# An antibody against an arthropod dUTPase

The surface our antibody covers is a patchwork of strands, loops and a short helical stretch, where charged side chains lie among a few hydrophobic ones. It belongs to deoxyuridine 5'-triphosphate nucleotidohydrolase (dUTPase) from Pancrustacea.

Here is the target: MPGETGCVLRFVKTTANAFSPVKGSVKAAGFDLRSAYDYEIPARGKELVKTDLQIQLPSGCYGRVAPRSGLAWKNHIDVGAGVIDEDYRGNVGVVMFNHGETSFKVCKGDRIAQLICERIFYPQLEECKELSDTERGAGGFGSTGTN

And here is the starting antibody Fv: VH: EVQLQQSGPELVKPGASVKMSCKASGYNTINNEIHWVKQKPGQGLEWIGYIDIFEGEIKYNEKFKGKATLTSDKSSSTAYMELSSLTSEDSAVYYCARPMTEGYWGQGTLVTVSA VL: DIVMTQSPATLSVTPGDRVSLSCRASQSVSTYLHWYRQKSHESPRLLIKYANYRMSGIPSRFSGSGSGSDFTLSINSVEPEDVGVYYCQNDYEDLNTFGSGTKLEIK

Predicted complex (target, then binder):
């Protein structure tokens, strides 16, 4: 089938400040995203860090903007609002929260997050009066599916 | 403002080793790589390698494998370079640098190998 | 290894001249090309990163251009303080290479 012979992430660099996404290794979960500009994120503050990338996700995928583990662990950096819908064509931004007590500097070209293309289903929503039981049931809160 | 403070000059004999240091300031940033660069008198810049102070990842220029050894101490934010089996060809200024952040370089450590 | 070739080796100019320094890579380095200036008895200073991004505190007379394998550093109107050796450097694919440098001097 033309156009479906491989999972392809397409992208456009919307300004000269953008960097192509790249995988850090063959088996990496996602593509490294780089900051298009310099930023300073205040202590306990946040910033929308722009990549100046426009993307086209593979069919059946959403994009997850995921934190890099090192930034979370050693710099107290968190990533918010990390869902990119399949039909989104805006600038890919990374909302970065600085939970630390000192300001955090982001330089143009820094690897700030990764973009993971995750396959999902688009189910129809159906409201029911009750659901079928499972072996787990409502375990963990004391409620049971057993009688 | 100086982000990288290097150890003082070294006068050493051929065949010996020397270990120099580069202390990074406490700036909070993404890139923790300290790069090392050699410059012989009146000559250009030659990249030796880098070490990530926090993660310990090391990359060497192939030319310097076996000559240079990079280590670090993350608790003190200090990178180290040891040069072994010194010859007169190792006489140079050695810089440490954080080239991709704000492009800061240390002041350099002069190594003079003299009999 | 990616070989970085700089030309000319020496450039003698008069204050106010517009000058261009060339850097060519032996293969494409995309935009991963950076420019430094080293004044006599000083450490190198980063002027331009990623081909065209001028660093904070660098005068607007400095500009960079190019991508792939051909890069240019331009100085719109040279001032006496601009003397020094200018190096290009790539960091493509985690290996770094410096050019041989261009010495800028005042006549």
């Amino acid at each position: 089938m033309p156009g479906e012979t491989g999972c392809v992430l397409r992208f456009v660099k919307t300004t000269a400040n953008a960097f192509s996404p790249v995988k850090g290794s063959v088996k990496a979960a996602g593509f490294d995203l780089r900051s298009a500009y310099d930023y300073e994120i205040p202590a306990r503050g946040k910033e929308l860090v722009k990549t100046d990338l426009q993307i086209q996700l593979p069919s059946g995928c959403y994009g997850r903007v995921a934190p890099r583990s090192g930034l979370a662990w050693k710099n107290h950096i968190d990533v918010g609002a990390g869902v990119i819908d399949e039909d989104y064509r805006g600038n890919v931004g990374v909302v970065m929260f600085n939970h630390g007590e000192t300001s955090f500097k982001v330089c143009k070209g820094d690897r700030i997050a990764q973009l993971i293309c995750e396959r999902i289903f688009y189910p129809q929503l159906e409201e029911c009066k009750e659901l079928s039981d499972t072996e787990r049931g409502a375990g963990g809160f004391g409620s049971t599916g057993t009688n | 403002e100086v982000q990288l403070q290097q150890s003082g000059p070294e006068l050493v004999k051929p065949g010996a080793s020397v270990k120099m240091s580069c202390k990074a300031s406490g700036y909070n940033t993404i890139n923790n790589e300290i790069h090392w660069v050699k410059q012989k008198p009146g000559q250009g810049l030659e990249w030796i390698g880098y070490i990530d102070i926090f993660e310990g990842e090391i990359k060497y220029n192939e030319k310097f494998k076996g000559k240079a050894t990079l280590t670090s101490d993350k608790s003190s934010s200090t990178a180290y370079m040891e040069l072994s089996s010194l010859t007169s060809e190792d006489s140079a200024v050695y810089y440490c640098a954080r080239p991709m952040t704000e492009g800061y370089w240390g002041q350099g450590t002069l190594v003079t190998v003299s009999a | 290894d990616i070989v970085m070739t700089q030309s000319p080796a020496t450039l003698s100019v008069t204050p106010g001249d517009r000058v261009s320094l060339s850097c060519r890579a032996s293969q494409s380095v995309s935009t991963y090309l950076h420019w430094y200036r080293q004044k006599s008895h000083e450490s190198p200073r980063l002027l331009i990163k990623y081909a065209n991004y001028r660093m904070s505190g660098i005068p607007s007379r400095f500009s960079g251009s190019g991508s792939g394998s051909d890069f240019t550093l331009s100085i719109n109107s040279v001032e006496p303080e601009d003397v020094g050796v200018y190096y290009c450097q790539n960091d493509y694919e985690d290996l770094n290479t410096f050019g041989s440098g261009t010495k800028l001097e005042i006549k």

Every structure and every effect we discuss is computed, and none has been confirmed by experiment. Residues are numbered sequentially along each chain, and the antibody's are labelled heavy or light. Each mutant is built on the incumbent, our best design so far, and compared with it.

## The heavy-chain loops

We begin with heavy asparagine 28 to threonine and heavy threonine 101 to glutamate. Heavy Asn28 hydrogen-bonds to target Asn75 and the backbone of Ser103, rests on Phe104, and pairs backbones with Lys105. Heavy Thr101 lies against target Cys107. The pair is expected to hurt badly, and the antibody can no longer be placed with confidence. Threonine may be too short to replace the amide's bonds, though the glutamate could share the blame.

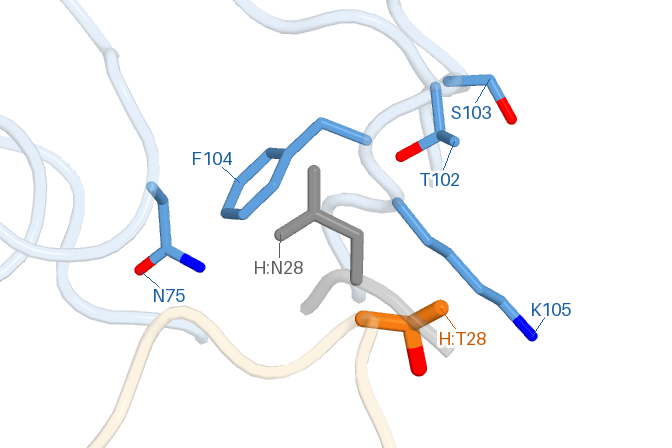
Heavy asparagine 28 to threonine near target Asn75, Ser103 and Phe104, with the old side chain gray, the new one orange and target residues blue. These views use one predicted model apiece and draw its polar contacts as dashes; a bond that most other predictions lack is treated as absent in the text.

Next come heavy aspartate 52 to glycine and heavy phenylalanine 54 to methionine. The aspartate has no lasting contact, while the ring leans on target Lys74. Here too we expect serious harm, with no reliable placement. Glycine might loosen the loop, or a flexible methionine might cover the lysine poorly.

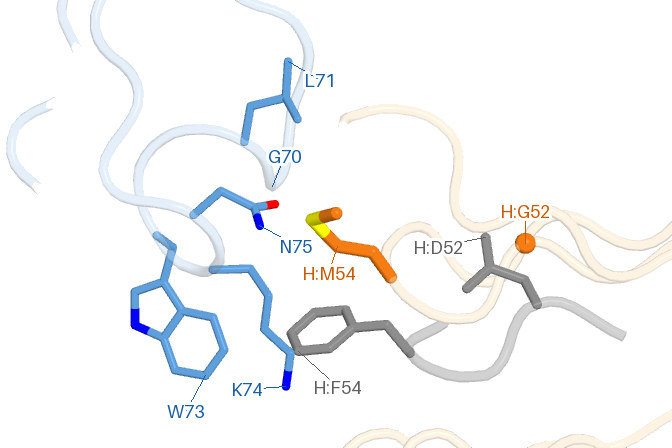
Heavy aspartate 52 to glycine and phenylalanine 54 to methionine, near target Gly70, Leu71 and Lys74.

## Around target Asp38 and Phe19

Now take heavy threonine 29 to serine with light lysine 49 to arginine. The threonine hydrogen-bonds to the backbone of target Lys105, and the lysine, a framework residue, forms a salt bridge with target Asp38. This mutant is expected to hurt. Serine merely rests against Lys105, and arginine only grazes Cys107 and Lys108. Both mutations conserve the chemistry, yet both polar bonds vanish, which probably explains the loss.

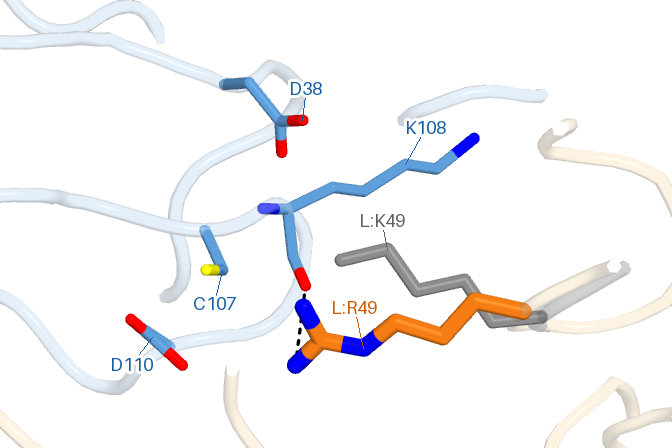
Light lysine 49 to arginine, beside target Asp38, Cys107 and Lys108.

What about light tyrosine 32 to phenylalanine and light tyrosine 50 to leucine? Both rings lie on target Phe19, and light Tyr50 also covers target Lys108 and Gly109. The change is expected to hurt greatly, leaving the docking uncertain. Leucine may be a poor substitute for a flat ring over this loop, but we cannot separate that from the missing hydroxyl at light 32.

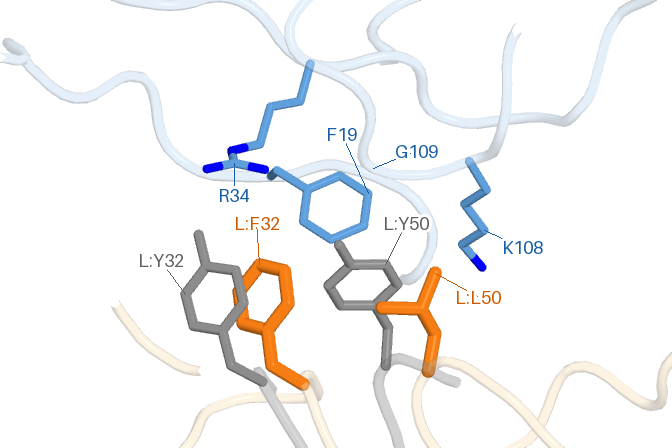
Light tyrosine 32 to phenylalanine and tyrosine 50 to leucine, near target Phe19, Lys108 and Gly109.

Then we have light tyrosine 50 to arginine and light tyrosine 53 to aspartate. The former sits on the patch we just saw; the latter hydrogen-bonds to target Asp38 and nestles against it and Lys108. Expect this to hurt severely. No dependable complex emerges, plausibly because two rings are gone and each new charge sits near a like one, arginine by Lys108 and aspartate by Asp38.

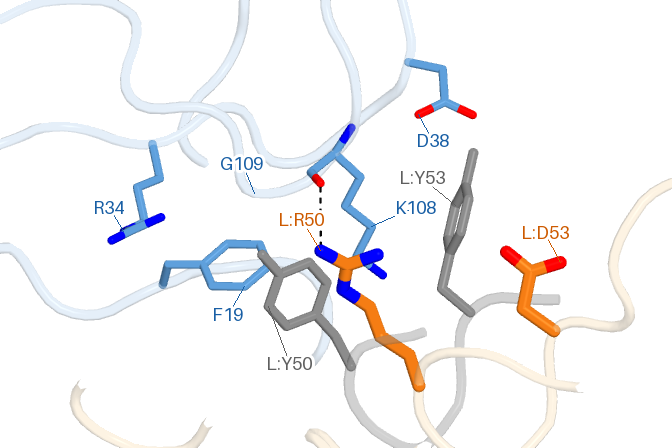
Light tyrosine 50 to arginine and tyrosine 53 to aspartate, near target Phe19, Asp38 and Lys108.

Consider heavy methionine 100 to leucine with light lysine 49 to isoleucine. The methionine just brushes target Cys107, and the lysine pairs with target Asp38. Again the expected harm is large and the placement unreliable. Isoleucine cannot form a salt bridge, though leucine might also disturb the heavy loop.

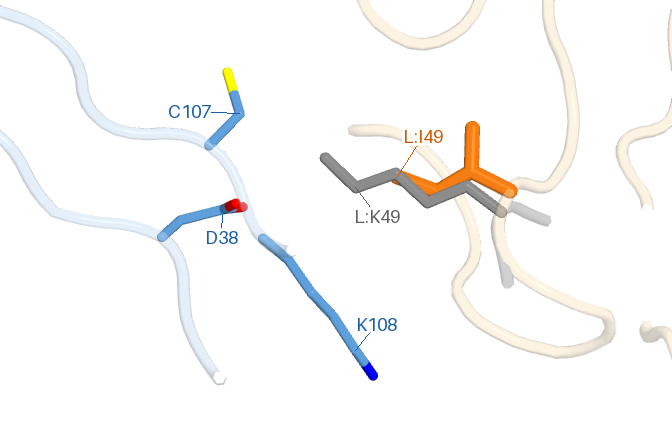
Light lysine 49 to isoleucine, beside target Asp38, Cys107 and Lys108.

## Around target Phe104 and Lys74

We turn to heavy asparagine 28 to histidine and heavy asparagine 32 to glutamate. The first holds target Asn75 and the stretch from Ser103 to Lys105, while the second scarcely reaches target Lys74. Together they are expected to hurt a great deal, and the model settles on no convincing arrangement. Two different replacements of heavy Asn28 now suggest that its amide fits closely, although neither came alone.

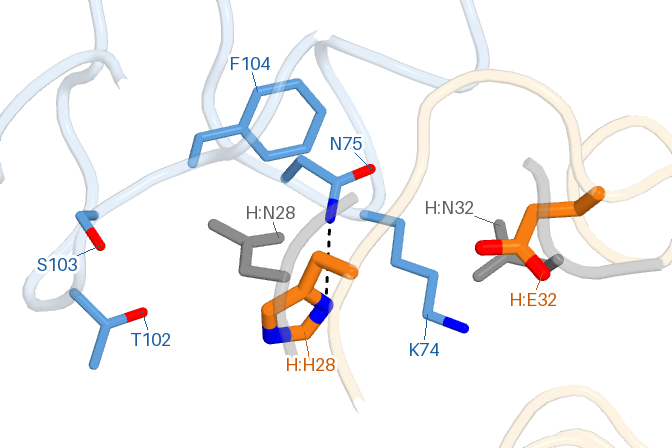
Heavy asparagine 28 to histidine and asparagine 32 to glutamate, near target Lys74, Asn75 and Phe104.

The next mutant combines heavy isoleucine 30 to alanine and light serine 30 to glutamate. The isoleucine sits among target Leu71, Phe104, Val106, Asp110 and Ile112; the serine has no regular partner. This pair is expected to help, and it becomes the incumbent.

Alanine keeps touching Leu71, Phe104 and Asp110, while glutamate gains a salt bridge with target Lys13 and a hydrogen bond to Ser20. Elsewhere, heavy Glu55 bonds to the backbone of target Gly70 and light Tyr50 to target Arg34, though Asp38 loses its bridge to light Lys49 and its packing with light Tyr53. The new charge pair may drive the gain, or the smaller side chain may let the antibody settle differently.

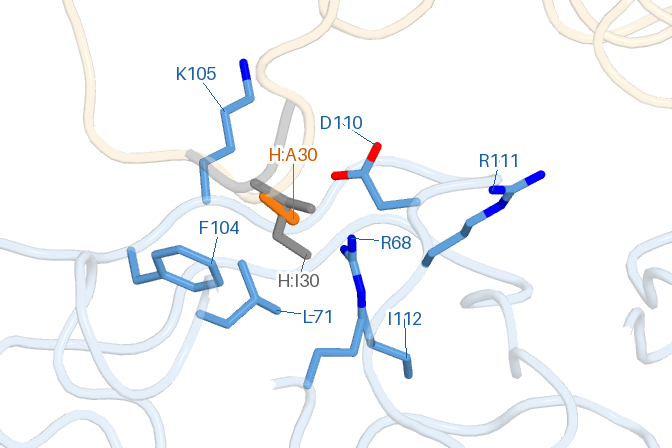
Heavy isoleucine 30 to alanine, among target Leu71, Phe104, Asp110 and Ile112.

From there we try heavy asparagine 31 to lysine and heavy phenylalanine 54 to glutamine. The asparagine skims target Asp110, and the ring rests on target Lys74. We expect this to hurt substantially. Lysine makes no bridge with Asp110, glutamine hardly meets Lys74, and heavy Glu55 loses both a salt bridge with target Arg68 and its packing on Gly70. A polar residue at heavy 54 may support this loop poorly.

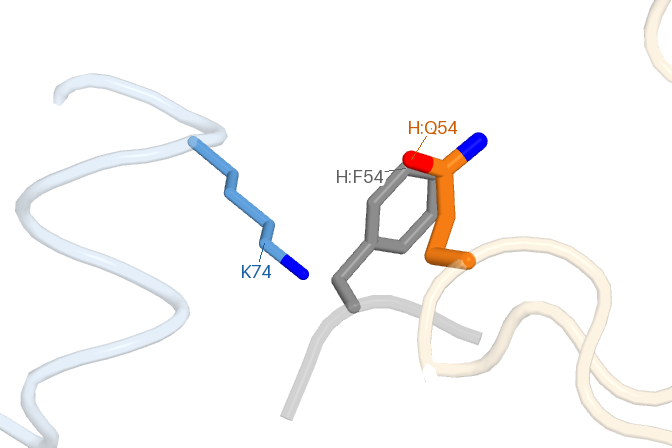
Heavy phenylalanine 54 to glutamine, beside target Lys74.

## Either side of target Cys107

Here we make heavy threonine 101 to tryptophan and light tyrosine 53 to glycine. The threonine now only grazes target Cys107 and Asp110, while the tyrosine bonds to target Asp38 and lies on Lys108. The combination is expected to hurt. Tryptophan packs against Lys105 and Cys107, but glycine holds nothing. Heavy Glu55 slips from target Arg68 and Gly70, and light Lys49 loses a bond to the Lys108 backbone. The added bulk apparently cannot repay these losses.

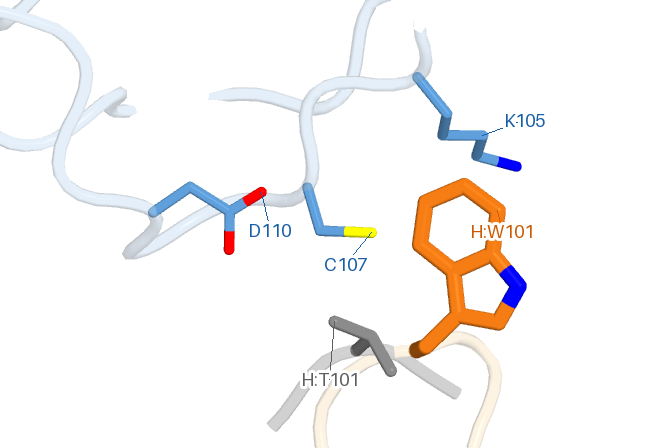
Heavy threonine 101 to tryptophan, near target Lys105, Cys107 and Asp110.

With the same contacts at stake, we try heavy threonine 101 to valine and light tyrosine 53 to isoleucine. These are expected to hurt considerably. Valine finds no steady partner, isoleucine keeps target Lys108 but cannot bond to Asp38, and light Tyr50 comes off Lys108. The tyrosine's hydroxyl may matter, since no replacement has shown its hydrogen bond.

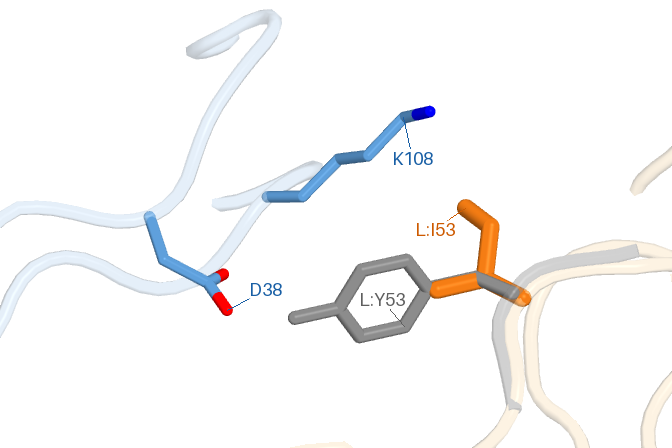
Light tyrosine 53 to isoleucine, beside target Asp38 and Lys108.

Now pair heavy threonine 101 to tyrosine with light tyrosine 32 to asparagine, replacing the glancing contact at target Cys107 and a ring on target Phe19. This is expected to hurt. The new tyrosine packs on Lys105 and Cys107, while asparagine barely reaches Phe19. Light Lys49 trades the Lys108 backbone for Asp38, and heavy Glu55 leaves Gly70. As with tryptophan, a large ring at heavy 101 may nudge the antibody out of position.

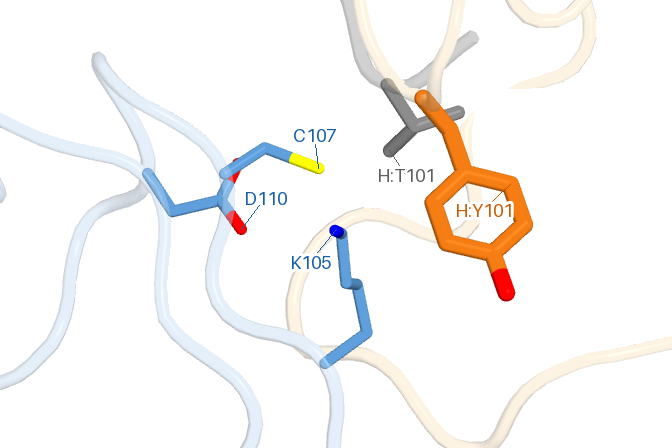
Heavy threonine 101 to tyrosine, near target Lys105, Cys107 and Asp110.

## Around target Arg34 and Val22

We move to heavy phenylalanine 54 to isoleucine and light aspartate 94 to tyrosine. The ring leans on target Lys74, and the aspartate bridges target Arg34 and Arg111. The pair is expected to help, so we carry both forward.

Isoleucine covers Gly70 as well as Lys74. Tyrosine packs against target Val22, Asp32 and Arg111 and hydrogen-bonds to Asp32. Heavy Tyr50 gains a bond to Arg111, and heavy Glu55 packs on Arg68 and bonds to the Leu71 backbone, though heavy Ala30 leaves Leu71. A closer fit seems to outweigh two lost salt bridges, which are often worth little near solvent.

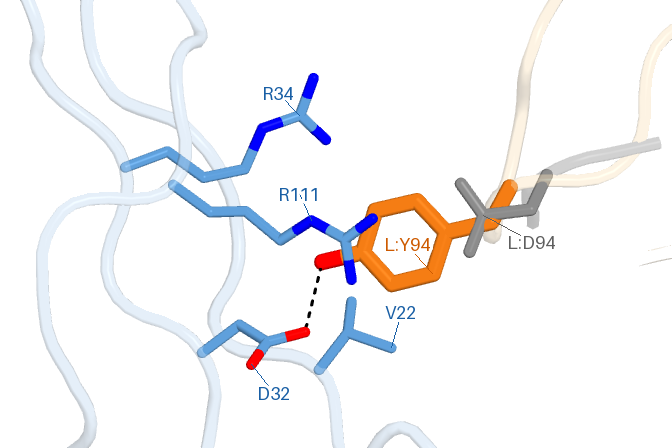
Light aspartate 94 to tyrosine, among target Val22, Asp32, Arg34 and Arg111.

Next are light tyrosine 32 to glutamate and light glutamate 93 to lysine. The tyrosine lies on target Phe19 and now bonds to the Ser20 backbone; the glutamate has no steady contact. We expect these to help, and the mutant takes over as incumbent. The new glutamate bridges target Arg34, and lysine rests on Val22. Glutamate probably supplies the charge partner Arg34 lost at light 94, which the neutral phenylalanine and asparagine tried earlier could not offer.

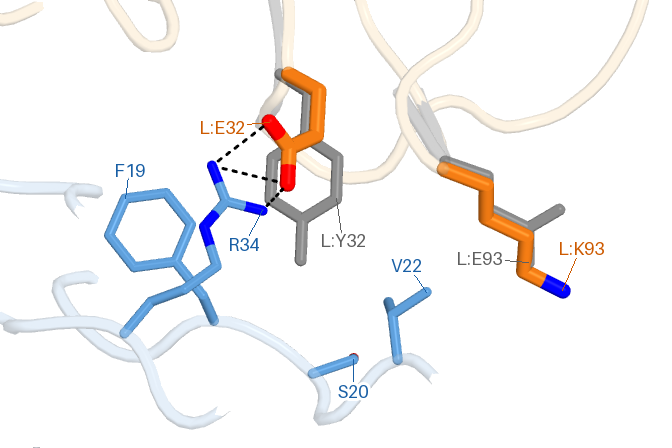
Light tyrosine 32 to glutamate and glutamate 93 to lysine, near target Phe19, Ser20, Val22 and Arg34.

## The whole interface

That mutant is our best overall, ranked far above the start and with a confidently predicted interface. It carries heavy Ala30 and Ile54 with light Glu30, Glu32, Lys93 and Tyr94.

Its sequence is: VH: EVQLQQSGPELVKPGASVKMSCKASGYNTANNEIHWVKQKPGQGLEWIGYIDIIEGEIKYNEKFKGKATLTSDKSSSTAYMELSSLTSEDSAVYYCARPMTEGYWGQGTLVTVSA VL: DIVMTQSPATLSVTPGDRVSLSCRASQSVETELHWYRQKSHESPRLLIKYANYRMSGIPSRFSGSGSGSDFTLSINSVEPEDVGVYYCQNDYKYLNTFGSGTKLEIK

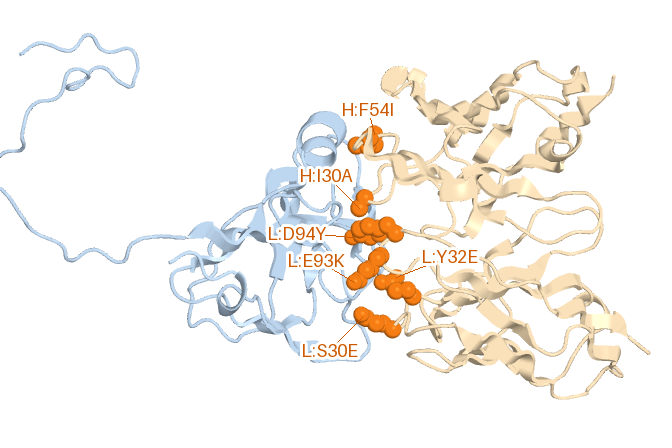
The whole final complex, with the target pale blue, the antibody pale orange and side chains that differ from the start as orange spheres.

So what does this target want? Since every mutation came with a partner, we read individual preferences cautiously. The predictions favor acidic side chains facing its positive charges: light Glu30 at Lys13, light Glu32 at Arg34, heavy Glu55 at Arg68, heavy Glu33 and Glu57 at Arg111, and heavy Glu102 at Lys105.

They also favor an amide at heavy 28 for target Asn75 and Ser103, a small residue at heavy 30 by Phe104, and a branched hydrophobe at heavy 54 over Gly70 and Lys74. Tyrosines suit light 50, 53 and 94, each combining packing with a hydrogen bond, to target Arg34, Asp38 and Asp32 respectively.

They argue against replacing heavy Asn28 or light Lys49, Tyr50 and Tyr53, against glutamine at heavy 54, and against adding bulk at heavy 101, where extra packing never came with a better predicted design.